# An antibody Fv against orotate phosphoribosyltransferase

The target, an orotate phosphoribosyltransferase from the Bacteroidota/Chlorobiota group: MKSNELLYELLKINSIKIQIKKPFTWASGWKSPIYFDNRVSLSYPYIRSEIKEHLSNLINKKYKNVDVIAGVATAGIPQSALVADMLKKPLIYVRSKPKSHGMKNMIEGKLEENKKIILIEDLISTGGSSIKAVDALREKSTDILCVISIFSYGFSISERNFEDAKCKSESLFDYDDLISVALDNKFINNDDADSLREWRIDPEKWGEKFT

The starting Fv: VH: QVQLQESGAELVRPGASVKLSCKASGYTFSLAPINWVKQRPGQGLEWIGNILSAFGLINYNQKFKDKATLTVDKSSNTAYIQLSSPTSEDSAVYYCTRTYKYFTYWGQGTTLTVSA VL: DIQLTQSPALMSASPGEKVTMTCSASSSYYPMYWYQQKPRSSPKPWIYLTSNLASGVPARFSGSGSGTSYSLTISSMEAEDAATYYCQQRRIDSTTFGGGTKLELK

Backbone model:
Amino acid sequence: MKSNELLYELLKINSIKIQIKKPFTWASGWKSPIYFDNRVSLSYPYIRSEIKEHLSNLINKKYKNVDVIAGVATAGIPQSALVADMLKKPLIYVRSKPKSHGMKNMIEGKLEENKKIILIEDLISTGGSSIKAVDALREKSTDILCVISIFSYGFSISERNFEDAKCKSESLFDYDDLISVALDNKFINNDDADSLREWRIDPEKWGEKFT
Amino acid sequence: QVQLQESGAELVRPGASVKLSCKASGYTFSLAPINWVKQRPGQGLEWIGNILSAFGLINYNQKFKDKATLTVDKSSNTAYIQLSSPTSEDSAVYYCTRTYKYFTYWGQGTTLTVSA
Amino acid sequence: DIQLTQSPALMSASPGEKVTMTCSASSSYYPMYWYQQKPRSSPKPWIYLTSNLASGVPARFSGSGSGTSYSLTISSMEAEDAATYYCQQRRIDSTTFGGGTKLELK
């Protein structure tokens, strides 16, 4: 399945929703025309397998020297496990918080020093959760080859955060891909596409018209 | 042209809460962190915290967590720092800063004096 | 977690001398930012991403990093270079400044 076809399938199953006139509200109070929940795709075996294959092919093409697949908890774990199995690589995952008592260890599984790691995330917005996971892994003297996500919004703050951390990031799909596929398949019109582009530039200002 | 304009110098008595402001113009700051930095006379720079209002993220240096409260009024594009129960150790210049990509823009600084 | 140690705290240089100051970090994965501050002025961006000069910074300045050690170098001291220089690292949820190096004209 081609990348654009997979992205359209994600729209069809509501793993990605676009609602411009009745936007979603994030926990911050932000209005957003986009809702991303890749957990929905886990219930569609064909689509789940296509995501696994795209992630695995990217790793084989660009990061063949990987030693360990790591998932960012919790949403990154399922696909990281599928990818690790397909590539016949060890799997670990990284929690959002360390264990509660006296430990700063966020890593589950066995990780040796000096290993080359691909970290899998489902969604990148600011990059915060991914970079906290990268920092935890680097405390074990490991080499993070790349953070690979299923989707990235492409916010400039994310680019800066990854550059500040000296960490590569890639995604199967980004926000521009989503707009293109939605427009080409008549999911949205040109005015909708312009509104989506405005949101990515200044989400808070965009949201003012709904308050 | 990005500009940060901070409120004027403040003289307060110990224990009286104070709120300093930082207004951004020429750029909307919702997608860039606003940082607050303290500098006591003859001393170095201390990071107090930042706020990234578009994502609802607020971070504090642990030293200042019980001293400072960061807020943003999005209608006026103005960031605030409120200092609780000021003492003479809070007498300093307070800078707001913002970063867009790699470039950091500094306000002119607000001098706070806490009199005995 | 983040700790930045600048050295020396104070140094002097004559016009034309090469100046090197250092910033030691607790982590080597992050780039270094440098600021110049003159008396009664706010800090100015000077070097970003370890080695890139901010706009308007003279070419005699350079930045480098190796391991946890980062440096700011002036190839030939000029009178206007007398200032205090601060290093900075940024993390996703925190920022730290070094203690500063005051550079005086000898």

Residues marked VH or VL belong to the binder, and unmarked ones to the target. Numbering runs sequentially along each chain and follows no antibody scheme.

At the start, CDR-H1 and CDR-H2 met a patch formed by Trp26, Trp30, Phe155 and Pro203, bordered by acidic Asp202 and Glu204. CDR-H3 and the light chain faced a charged helical surface carrying Asp135, Arg138, Arg160, Glu163 and Asp164. Every structure and every effect on binding described here was computed, and none was measured.

## CDR-H2 and the charged helices

Step 1 put arginine in place of VH Ala54, tyrosine in place of VH Phe55 and methionine in place of VH Thr99. Predicted binding worsened sharply. The old side chains had touched Trp30, the aromatic patch and Arg160, respectively, but the variant could not be placed reliably on the target. Added charge or polarity may have suited the patch poorly, though no single substitution could be blamed.

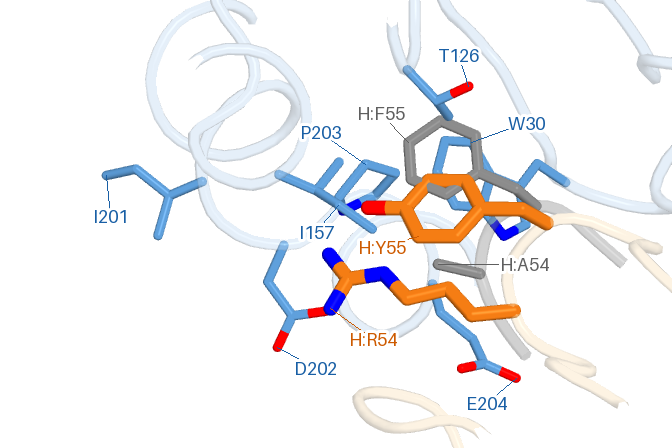
Arginine in place of VH Ala54 and tyrosine in place of VH Phe55 near Trp30, Thr126 and Pro203, with old side chains gray, new ones orange and target residues blue. The close-ups each come from a single predicted structure, whose polar contacts are dashed; the discussion ignores those that don't recur across predictions.

Step 2, phenylalanine in place of VL Tyr29, was a predicted improvement on the running best and was carried forward. The tyrosine had rested against Arg138, whereas the ring without its hydroxyl only grazed Asp135. The whole binder shifted, and VH Phe55 traded Thr126 for Pro203. The gain probably came from this repositioning, since the new local contact explained little.

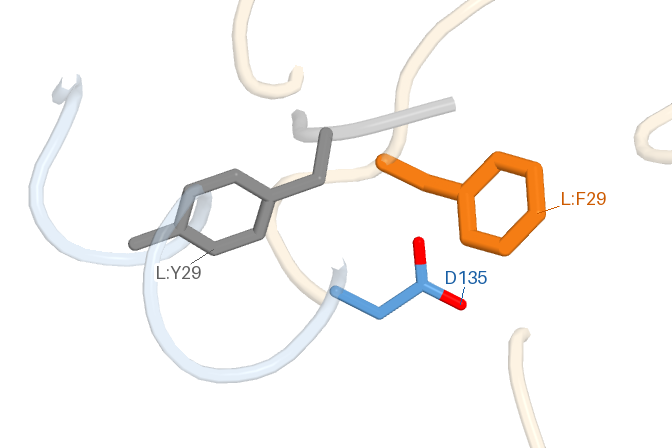
Phenylalanine in place of VL Tyr29 near Asp135, with the old binder overlaid on the new pose.

In step 3, with tyrosine in place of VL Arg90, predicted affinity fell steeply. The arginine had formed a salt bridge with Asp164, which a neutral ring cannot reproduce. That link may have helped steady this particular pose, but the variant's placement was too uncertain to show what happened.

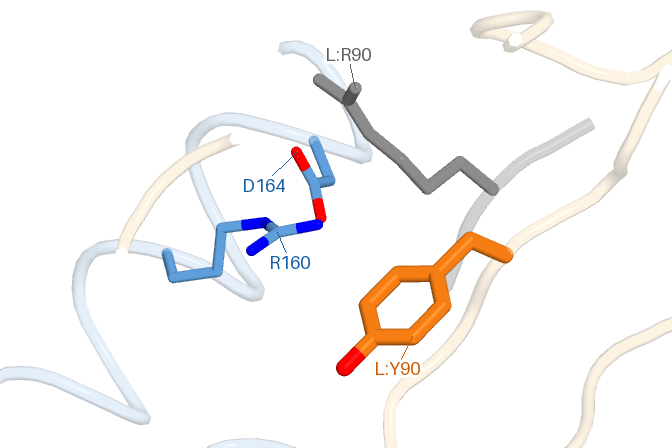
Tyrosine in place of VL Arg90, with Arg160 and Asp164.

In step 4, the model suggested that aspartate in place of VH Ser53 left affinity lower than before. The serine had only brushed Glu204, and the aspartate brought a negative charge close to that carboxylate. Repulsion in this pose was the likely cost.

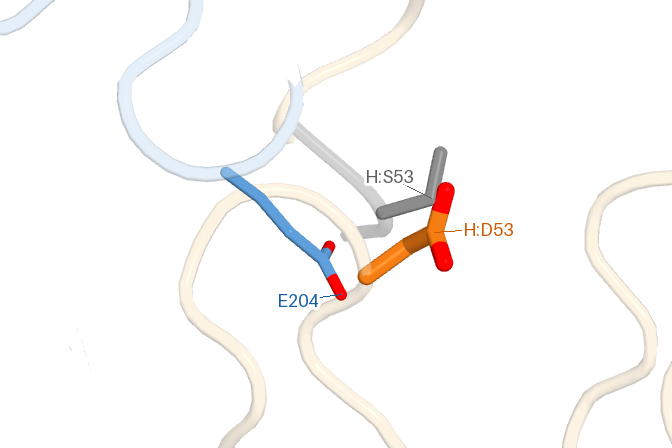
Aspartate in place of VH Ser53, beside Glu204.

## The aromatic patch and the Arg160 helix

Step 5 combined phenylalanine in place of VH Ala54, histidine in place of VH Tyr102 and asparagine in place of VL Pro31. The set was a predicted gain for binding and became the running best.

The binder shifted again. VH Ala54 had lain by Asp202 and Glu204, while the new ring nestled among Trp26, Trp30, Trp199 and Pro203, good nonpolar company, and its backbone hydrogen-bonded to Ser28. VL Asn31 added a hydrogen bond to the Glu163 backbone, which the proline beside Asp164 could not donate. VH His102 touched Glu163 more lightly than the tyrosine had. The credit could not be divided among the three.

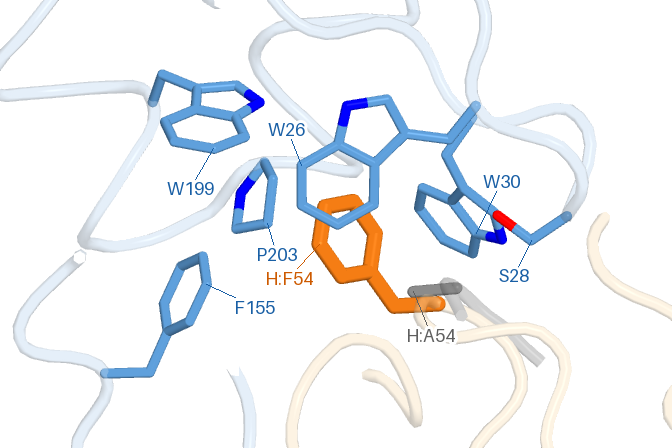
Phenylalanine in place of VH Ala54 among Trp26, Trp30, Trp199 and Pro203, with the old binder overlaid on the new pose.

Step 6 introduced alanine in place of VH Ser53 and serine in place of VL Leu49, and the predicted hold was neither tighter nor looser. VH position 53 gave up a backbone hydrogen bond to Trp30, while VL position 49 exchanged packing against Glu163 for a hydrogen bond. These changes may have offset each other, and neither was kept.

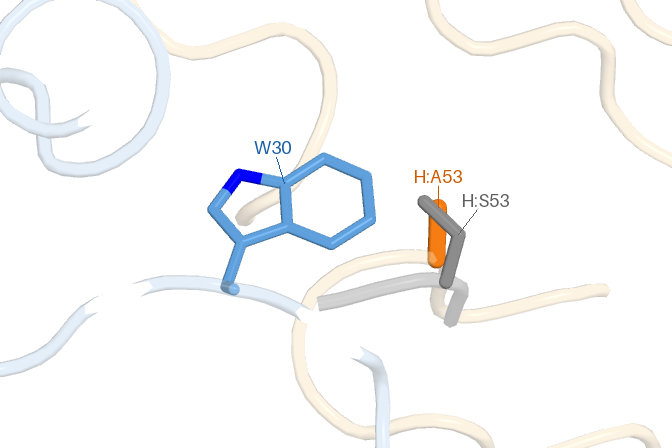
Alanine in place of VH Ser53, beside Trp30.

Step 7 returned to tyrosine in place of VL Arg90, and predicted binding held about level. The Asp164 salt bridge was lost, but the ring lay against Arg160 and Asp164, and VL Asn31 gained a hydrogen bond to the Asp164 backbone. The substitution was not kept, but the contrast with step 3 suggested that its cost depended on the surrounding interface.

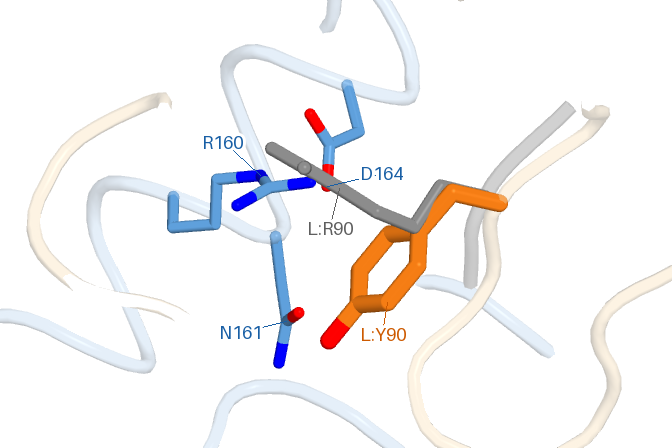
Tyrosine in place of VL Arg90, with Arg160, Asn161 and Asp164.

Step 8 brought tyrosine in place of VH Ala32, asparagine in place of VH Ser53 and glutamate in place of VL Arg90. This was a large predicted regression. VH Tyr32 just reached Ser156, where alanine had made no steady contact, and VH Asn53 preserved the backbone bond to Trp30. VL Glu90 switched the salt bridge from Asp164 to Arg160. An acid near Asp164 or the tyrosine's bulk may have been costly, but the contacts did not explain so large a loss.

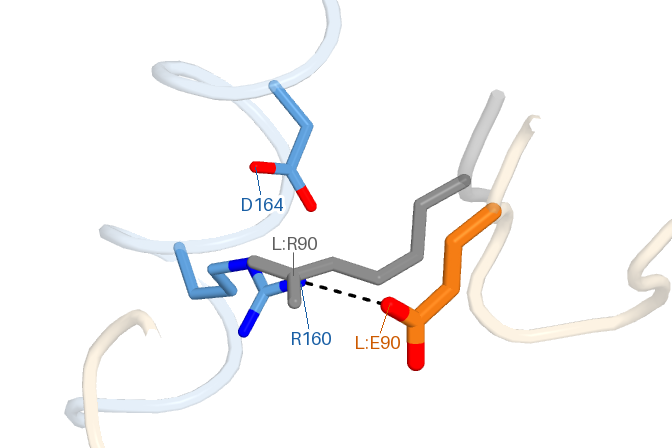
Glutamate in place of VL Arg90, with Arg160 and Asp164.

## The heavy-chain loops and their neighbours

In step 9, with aspartate in place of VH Leu31, predicted affinity stayed level, and leucine was retained. Nonpolar contact with Phe155 and Pro203 gave way to hydrogen bonds with the side chain and backbone of Ser156, apparently an even trade.

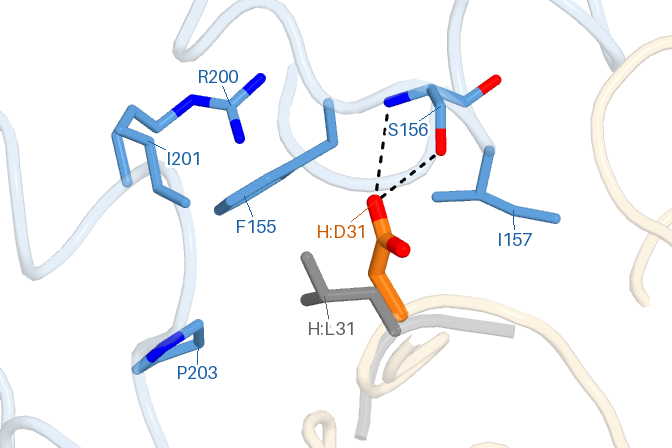
Aspartate in place of VH Leu31, near Phe155, Ser156 and Pro203.

In step 10, the model suggested that aspartate in place of VH Ser53, together with glutamate in place of VH Thr99, left affinity higher than before. Both were carried forward. Where threonine had simply leaned on Arg160, VH Glu99 formed a salt bridge. VH Asp53 hydrogen-bonded to Trp30, replacing the serine's backbone bond. The shift in step 5 had seemingly spared it the Glu204 repulsion of step 4, although neither acid was tested alone in this setting.

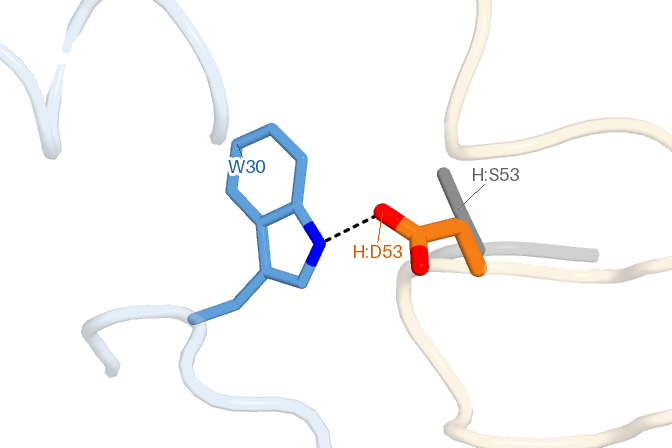
Aspartate in place of VH Ser53, beside Trp30.

Step 11 combined aspartate in place of VH Leu31, valine in place of VH Pro33 and tyrosine in place of VL Arg90. It was a predicted loss for binding. VH Asp31 left Pro203 for Ser156, VH Val33 kept the proline's contact with Ile157, and VL Tyr90 forfeited the Asp164 salt bridge. The aspartate and tyrosine had each been tolerated earlier, so the valine or the combination was suspect.

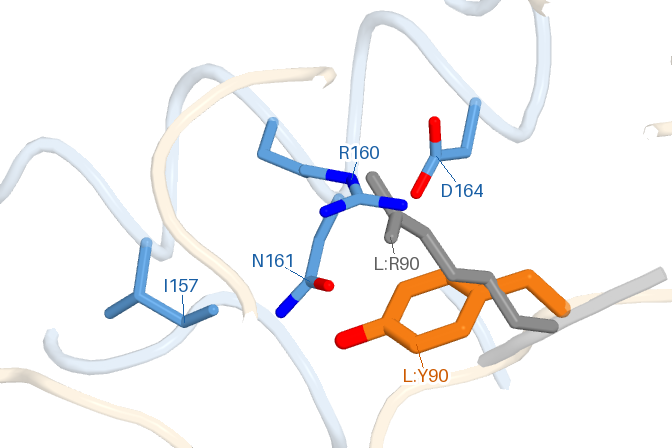
Tyrosine in place of VL Arg90, with Ile157, Arg160 and Asp164.

Step 12 put glycine in place of VH Phe54 and glutamine in place of VL Asn31. The predicted hold barely changed, and the running best stood. Glycine kept the backbone bond to Ser28 but lost all the ring's packing. VL Gln31 kept the bond to the Glu163 backbone, lost that to Asp164 and reached Lys166. VH Phe55 gained contact with Trp30, perhaps compensating, so a ring at VH position 54 did not appear indispensable.

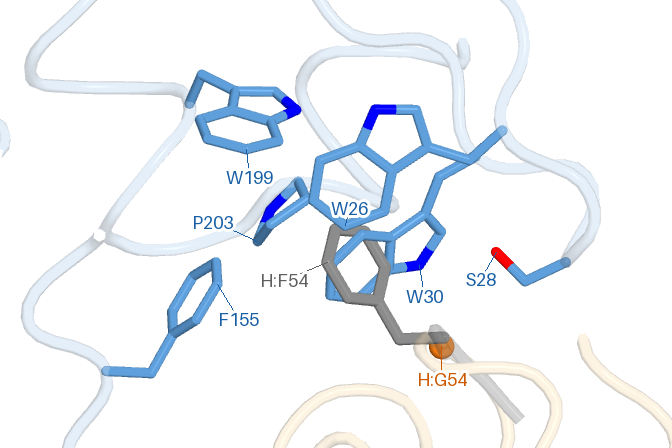
Glycine in place of VH Phe54, with Trp26, Ser28, Trp30, Trp199 and Pro203.

Step 13 tested aspartate in place of VH Leu31 alone on the current design, and predicted binding held. Contact with Pro203 was exchanged for a hydrogen bond to the Ser156 backbone. As in step 9, either chemistry seemed acceptable, and leucine stayed.

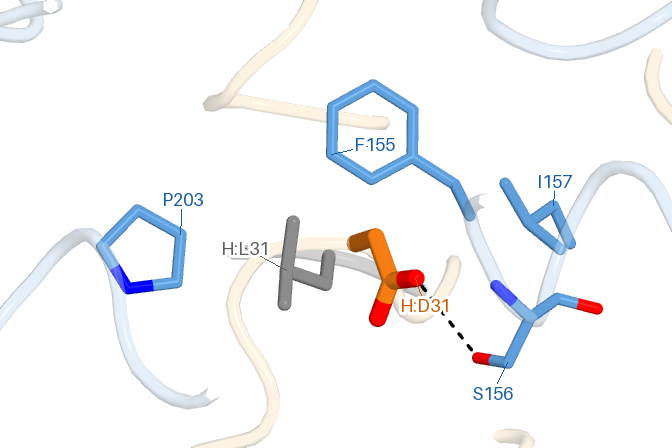
Aspartate in place of VH Leu31, near Ser156, Ile157 and Pro203.

Step 14, with valine in place of VH Pro33, alanine in place of VH Phe54 and threonine in place of VH Glu99, was a predicted regression. The valine kept Ile157 and also touched Arg160, the alanine only skimmed Ser28 and Trp30, and the threonine met Arg160 without a salt bridge. Since step 12 had tolerated losing the ring, the missing charge or the valine seemed likelier causes, though neither was isolated.

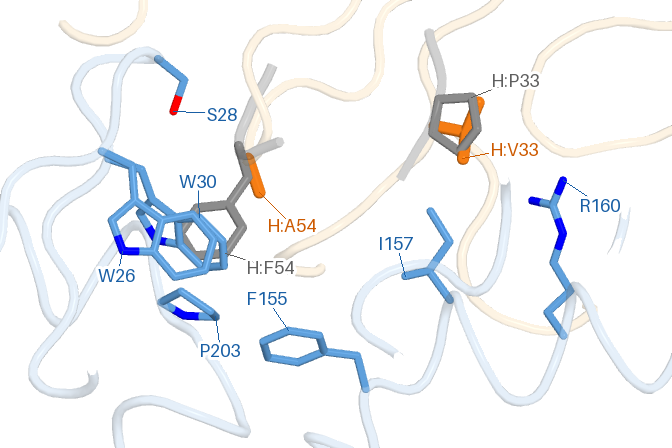
Alanine in place of VH Phe54 and valine in place of VH Pro33, with Trp26, Trp30, Ile157 and Arg160.

## The assembled interface

The best design overall came from step 10: VH: QVQLQESGAELVRPGASVKLSCKASGYTFSLAPINWVKQRPGQGLEWIGNILDFFGLINYNQKFKDKATLTVDKSSNTAYIQLSSPTSEDSAVYYCTREYKHFTYWGQGTTLTVSA VL: DIQLTQSPALMSASPGEKVTMTCSASSSFYNMYWYQQKPRSSPKPWIYLTSNLASGVPARFSGSGSGTSYSLTISSMEAEDAATYYCQQRRIDSTTFGGGTKLELK

It carried VH Asp53, VH Phe54, VH Glu99, VH His102, VL Phe29 and VL Asn31. Its predicted binding was far better than that of the start, and its interface was modelled with confidence.

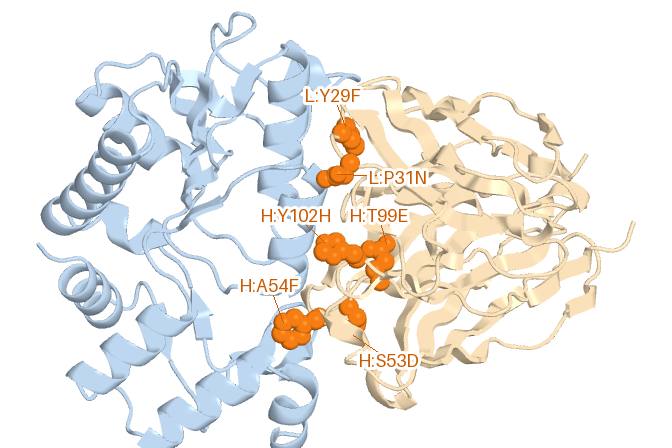
The final complex, with the target pale blue, the binder pale orange and side chains that differ from the start as orange spheres.

## What the target wants

The predictions favored nonpolar cover for the patch around Trp26, Trp30 and Phe155, supplied by VH Phe54 and VH Phe55, although the former could be lost in one combination. On the charged surface they favored complementary partners: VH Glu99 for Arg160, VL Arg90 for Asp164, VL Arg91 for Asp135 and VL Asp93 for Lys132, the last two never varied. An amide at VL position 31 suited the Glu163 backbone, and phenylalanine was preferred to tyrosine at VL position 29. VH position 31 accepted leucine or aspartate.

An acid at VH position 53 fitted when it met Trp30 but was disfavored beside Glu204. Arginine at VH position 54, tyrosine at VH position 55, valine at VH position 33 and glutamate at VL position 90 appeared only in combinations predicted to bind worse, so they are best avoided, though none was shown to be harmful alone.